Substitutions in a minibinder against arsenite methyltransferase

Target, arsenite methyltransferase: MTNVREKLAQSLTGTSVEIIPYLPYLLQDLWELGAIPNDIIHLIEQNIEVTPNTKILDLACGKGAVSINLARAFGCKVKGIDLIPEFIDYAVTKALAYGLQDRCEFIVGDINESVLNENGYDIVILASVGDVLGNVLETLLKLKKTVRSRGYILIDDAYSKDDSNKVYHTRELWLKAFSDAGVRLVAEKKAEARVLKDINKYNQDRITQRAHELMKSYPDLVDLFAGYIESQQAECNELEGGNIISVTWLLQKDY

Starting binder, 94 residues: SFYSGFMALLVYLMAMAQAAAEGDEEAKEIYNEAMSVLANLRTLSDEEFLRRVQRIIDLLEAYVRKHPDDIYAKGLLRFFRDLYRDVEAEVRAQ

Predicted starting complex, target first:
Amino acid sequence: MTNVREKLAQSLTGTSVEIIPYLPYLLQDLWELGAIPNDIIHLIEQNIEVTPNTKILDLACGKGAVSINLARAFGCKVKGIDLIPEFIDYAVTKALAYGLQDRCEFIVGDINESVLNENGYDIVILASVGDVLGNVLETLLKLKKTVRSRGYILIDDAYSKDDSNKVYHTRELWLKAFSDAGVRLVAEKKAEARVLKDINKYNQDRITQRAHELMKSYPDLVDLFAGYIESQQAECNELEGGNIISVTWLLQKDY
Amino acid sequence: SFYSGFMALLVYLMAMAQAAAEGDEEAKEIYNEAMSVLANLRTLSDEEFLRRVQRIIDLLEAYVRKHPDDIYAKGLLRFFRDLYRDVEAEVRAQ
């Protein structure tokens, strides 16, 4: 049996497709879904001359927290794409509340398809965790196609200080992938430990409260919701453990 | 985080399950075959696994032609094409 099949089998053992309908309820009190918008704003402000005509693509934008904060901070144009319709509905409502409906466009879409059709942006953002677009090199090559010549790529992710970690790549692997993809590292910002800890605590408390409400409404699904709480807490613990570094990278295409 | 490649698969599968529940017989066949292969990841031979995944791909290609705006079906098709490619490459490297 191949290694690919074993990894997939392990993933399916730990997670149930039954959680998906409940995610909008579980996450309803959260606006920021894993990204740190202020770090993204800081890197862009320090390194890119942004104008009202600057076009930003926010892939897997969630509820639009990064998109809206960028449009508010810079007056630029942002397009956000997310697979979950409820997240897009939230983002649209939030942008309207800030009077940013003319600066922000949000659509339901699969970013695997979007990277084939979206082009000409000044900046593309992937502020999400994992391998949705493929491995690191595949992801970078796909992101490059969405931005103009000499355009920018912003990635919010994490690396491990320890080369024995099975989930997170080392910083050196990331740097090699940047070089192999033909992008240069312009700037890097590590998440502050206190900020990360406060965000994780805030989010976990809200998720747990909503999960307990669902357990009362669906007593036969208690194990499903308890498993979700446990997996989210395990991720928080790992990111706070000191060996995994949450980071924002600003990259620029060589050409 | 919500956006691992595995979580995307779950969203694609749920969308297909919903179409099947609404009476689409092609969606039902795709869903049932996909779930059967995924339930037997450790037990199928490499040859039988690739054959079954190819059948899922063929079914999804026909389905997507009839539903060109169904982004979740397209996503599921991409997942199984990539799965086939990656497993085939690993088998050939042995």

The site includes the target's N-terminal helices, which offer Arg5 and the hydrophobic Leu8, Leu12, Val17 and Ile20, and a patch where Leu83 lies near the acidic Asp110 and Glu113. All structures and outcomes here are computed: a prediction, not an assay, ranks each mutant. Every mutant is made from and compared with the incumbent, the best design so far, and substitutions are always in the binder.

The first mutant is Phe6→Ile + Leu41→Arg. Phe6, in helix 1, rests against target Ser11 and Leu12, and Leu41, in helix 2, against target Leu8 and Ala9. The pair leaves predicted affinity about unchanged. Ile6 keeps the same partners, while Arg41 meets target Ala9 and Leu12 and retains a backbone hydrogen bond to Arg5, which may explain the tolerance.

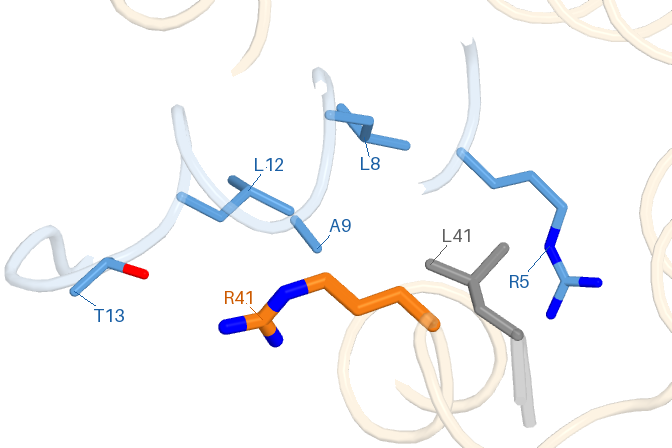
Leu41→Arg with target Arg5, Leu8, Ala9 and Leu12, showing the old side chain in gray, the new in orange and the target in blue. Dashes in these pictures mark polar contacts in a single prediction; a bond that most other predictions lack is treated as absent in the text.

Glu90→Asn alters a helix 4 residue that contacts target Thr2 and hydrogen-bonds to the backbone of Asn3 and Val4. Introduced into this binder, it is a neutral change for predicted binding. The shorter Asn90 only grazes target Asn3 and Val4, suggesting that those bonds contribute little.

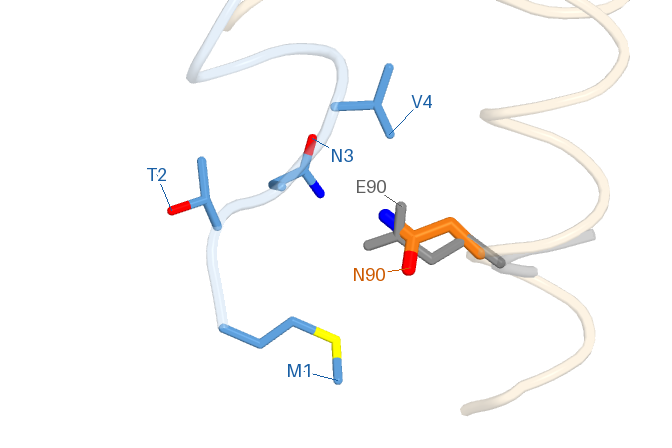
Glu90→Asn with target Met1, Thr2, Asn3 and Val4.

Tyr72→Ile + Glu90→Gln changes that glutamate along with a helix 4 tyrosine that lies against target Leu83 and hydrogen-bonds to its backbone. The pair is worth a look because it impairs predicted binding. Ile72 loses the bond and hardly reaches Leu83, while Gln90 holds only target Val4. Since Asn90 is tolerated, losing the tyrosine is the likelier cause, though it is not tested alone.

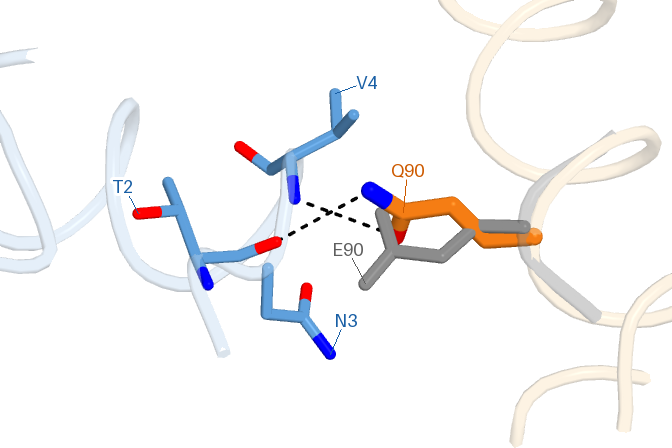
Glu90→Gln with target Thr2, Asn3 and Val4, the old binder laid onto the new pose.

In Leu10→Val + Asp46→Gly, the helix 1 leucine touches target Thr15, Val17 and Ile20, and the helix 3 aspartate forms a salt bridge with target Arg5. Modelled binding is preserved. Val10 keeps Val17 and Ile20, but Gly46 gives up the bridge, perhaps affordably because other binder residues also hold Arg5.

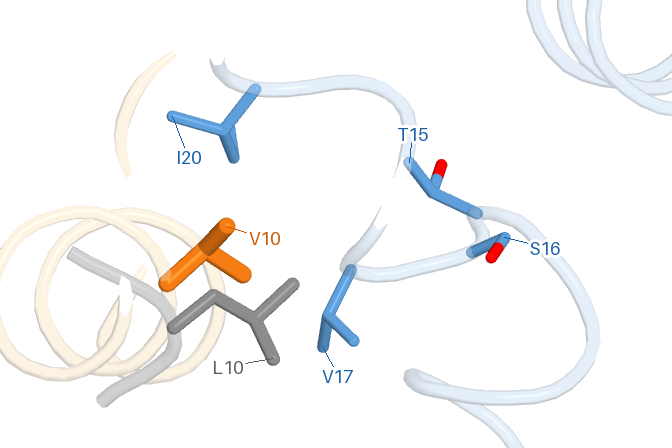
Leu10→Val with target Thr15, Ser16, Val17 and Ile20.

Val87→Phe enlarges a helix 4 residue that sits against target Val4 and Arg5. The computed verdict is neutral for binding. The ring contacts target Thr2 and Arg5, apparently an even trade.

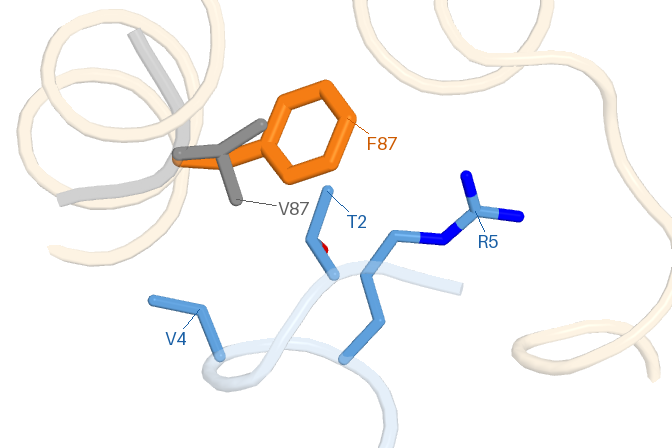
Val87→Phe with target Thr2, Val4 and Arg5.

Ile71→Tyr + Arg78→Glu changes two helix 4 residues. Ile71 touches target Gly109, and Arg78 forms salt bridges with target Asp110 and Glu113. Together the substitutions lower predicted affinity sharply. Tyr71 gains a hydrogen bond to the Asp110 backbone, but Glu78 has no lasting target contact. Reversing a charge beside two acids is a plausible cause, although the two effects are not separated.

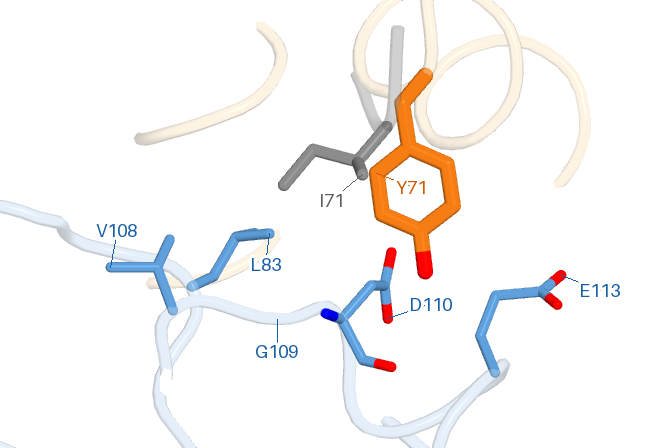
Ile71→Tyr with target Gly109, Asp110 and Glu113.

Leu41→Tyr returns to the leucine beside target Leu8 and Ala9. In this binder it is a neutral change for modelled binding. Tyr41 meets target Ala9 and Leu12, and binder Arg42 loses its contacts, including a salt bridge to target Glu6. As with Arg41, the backbone bond to target Arg5 survives and may matter more than the side chain.

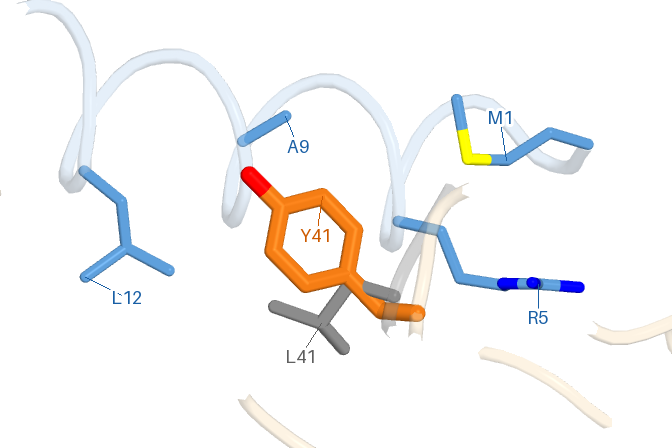
Leu41→Tyr with target Arg5, Ala9 and Leu12, the old binder laid onto the new pose.

Lys74→Arg replaces a helix 4 lysine that has no stable contact with the target. It deserves attention because it improves predicted binding, and the mutant becomes the incumbent. Arg74 forms a salt bridge with target Glu113. The charge is the same, so arginine's longer reach and broad guanidinium group probably make the difference.

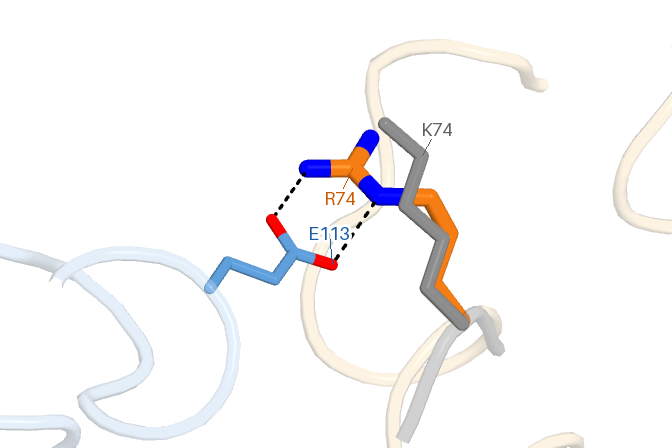
Lys74→Arg with target Glu113.

Glu90→Pro removes the glutamate that bonds to the backbone of target Asn3 and Val4. Predicted binding is maintained. Pro90 makes no persistent contact, and binder Val87 lets go of target Val4, again suggesting that this edge of the interface carries little weight.

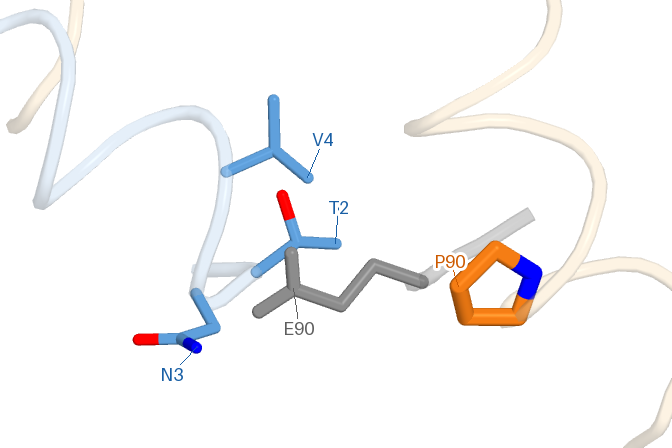
Glu90→Pro with target Thr2, Asn3 and Val4.

Met14→His changes a helix 1 residue that, in the incumbent, touches target Ile20. The prediction is that it stabilizes binding, and His14 is carried forward with Arg74. The histidine covers target Ile20 and Pro21, while binder Leu10 gains target Ser16 and binder Leu13 gains target Val17. A flat ring may seat better here than a flexible chain.

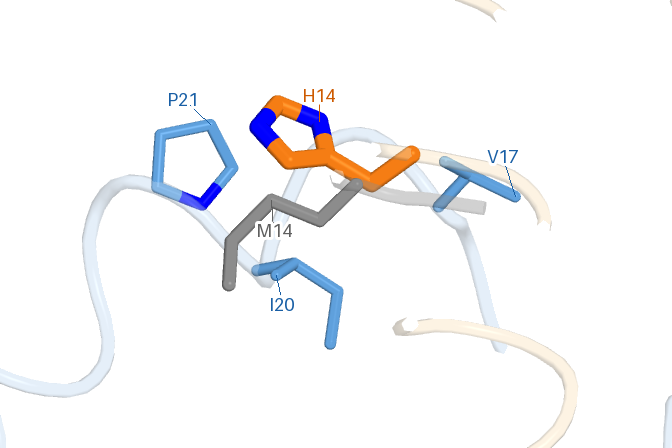
Met14→His with target Val17, Ile20 and Pro21.

Tyr3→Gln alters the binder's N-terminal loop, where the tyrosine hydrogen-bonds to target Asp82 and touches target Phe87 and Val129. It keeps predicted affinity about level. Gln3 merely brushes target Ser11, and binder Ser1 loses its hydrogen bonds to the target. The contacts do not explain why this costs so little.

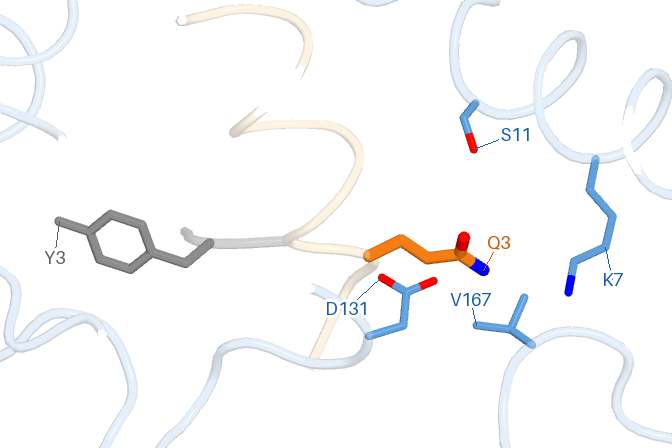
Tyr3→Gln with target Lys7, Ser11, Asp131 and Val167, the old binder laid onto the new pose.

Phe6→Ser + Ala17→Lys falls within helix 1, where Phe6 now touches target Ser11 and Thr15 and Ala17 has no regular partner. The pair is an improvement for predicted binding, and both substitutions join the incumbent. Lys17 forms a salt bridge with target Glu18, Ser6 keeps Ser11, and binder Leu9 takes over from Leu38 against target Leu12. The bridge is an appealing explanation, but either substitution could contribute.

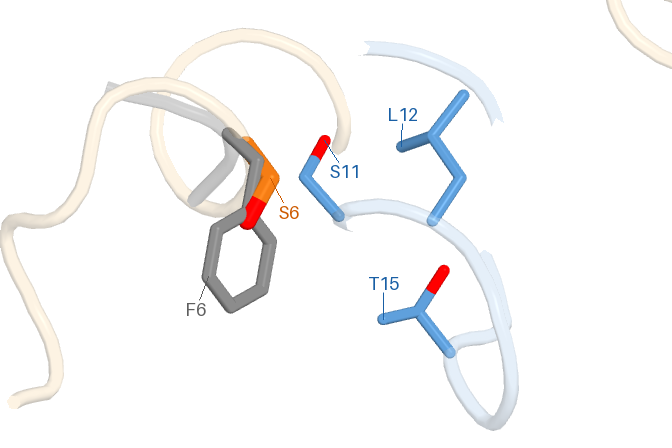
Phe6→Ser with target Ser11, Leu12 and Thr15.

Ile71→Ala trims the helix 4 residue lying on target Gly109. It is informative because it scarcely moves predicted binding. Ala71 falls out of contact, so the isoleucine's packing appears dispensable.

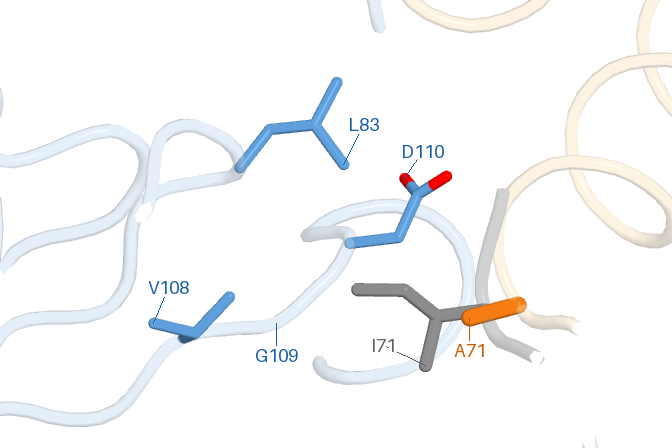
Ile71→Ala with target Leu83, Val108, Gly109 and Asp110.

His14→Phe exchanges the ring that now covers target Val17, Ile20 and Pro21. Computed binding is preserved, and His14 stays. Phe14 touches the same residues, which suggests that ring shape counts for more here than polarity.

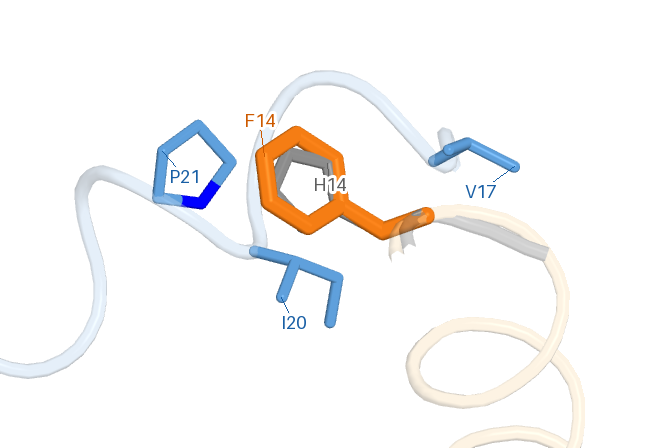
His14→Phe with target Val17, Ile20 and Pro21.

Tyr12→Met replaces a helix 1 residue that leans on target Leu83 and hydrogen-bonds to target Asp110. The predicted verdict is neutral for binding. Met12 loses the bond and only skims Leu83, while binder Leu38 regains target Leu12. Whether that compensates is unclear.

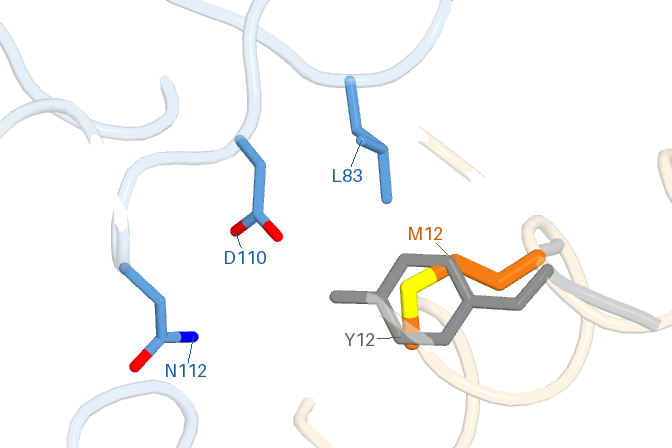
Tyr12→Met with target Leu83, Asp110 and Asn112.

Lys17→Arg changes the helix 1 lysine paired with target Glu18. It leaves expected affinity much the same, and Lys17 stays. Arg17 makes the same salt bridge, so either positive side chain seems to suffice where lysine already reaches.

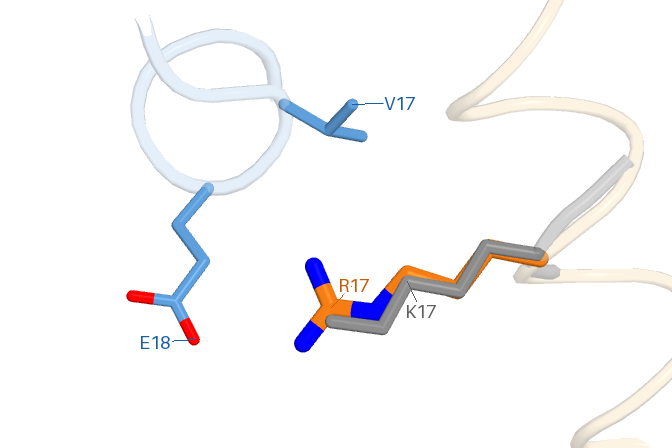
Lys17→Arg with target Val17 and Glu18.

The best design overall carries Phe6→Ser + Met14→His + Ala17→Lys + Lys74→Arg. It ranks far above the start in predicted binding, and its interface is modelled with confidence.

Final binder: SFYSGSMALLVYLHAMKQAAAEGDEEAKEIYNEAMSVLANLRTLSDEEFLRRVQRIIDLLEAYVRKHPDDIYARGLLRFFRDLYRDVEAEVRAQ

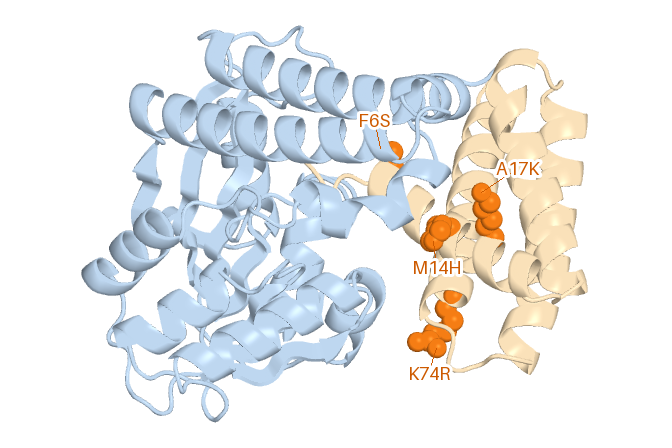
The whole final complex, with the target pale blue, the binder pale orange and side chains that differ from the start as orange spheres.

The predictions favor a binder that meets this target's acidic residues with positive side chains long enough to reach them. On helix 4, that means arginine at 74 for target Glu113 and probably arginine at 78 for target Asp110. On helix 1, they favor a ring at 14, histidine or phenylalanine, over target Val17, Ile20 and Pro21. They also favor lysine or arginine at 17 opposite target Glu18, a preference seen only alongside binder Ser6.

The changes to avoid are an acid at binder position 78 and loss of binder Tyr72 from target Leu83, both inferred from double mutants. Binder positions 3, 10, 12, 41, 46, 71, 87 and 90 tolerate the substitutions tried, even some that remove a hydrogen bond or salt bridge, so a modelled contact alone does not show that a residue is needed.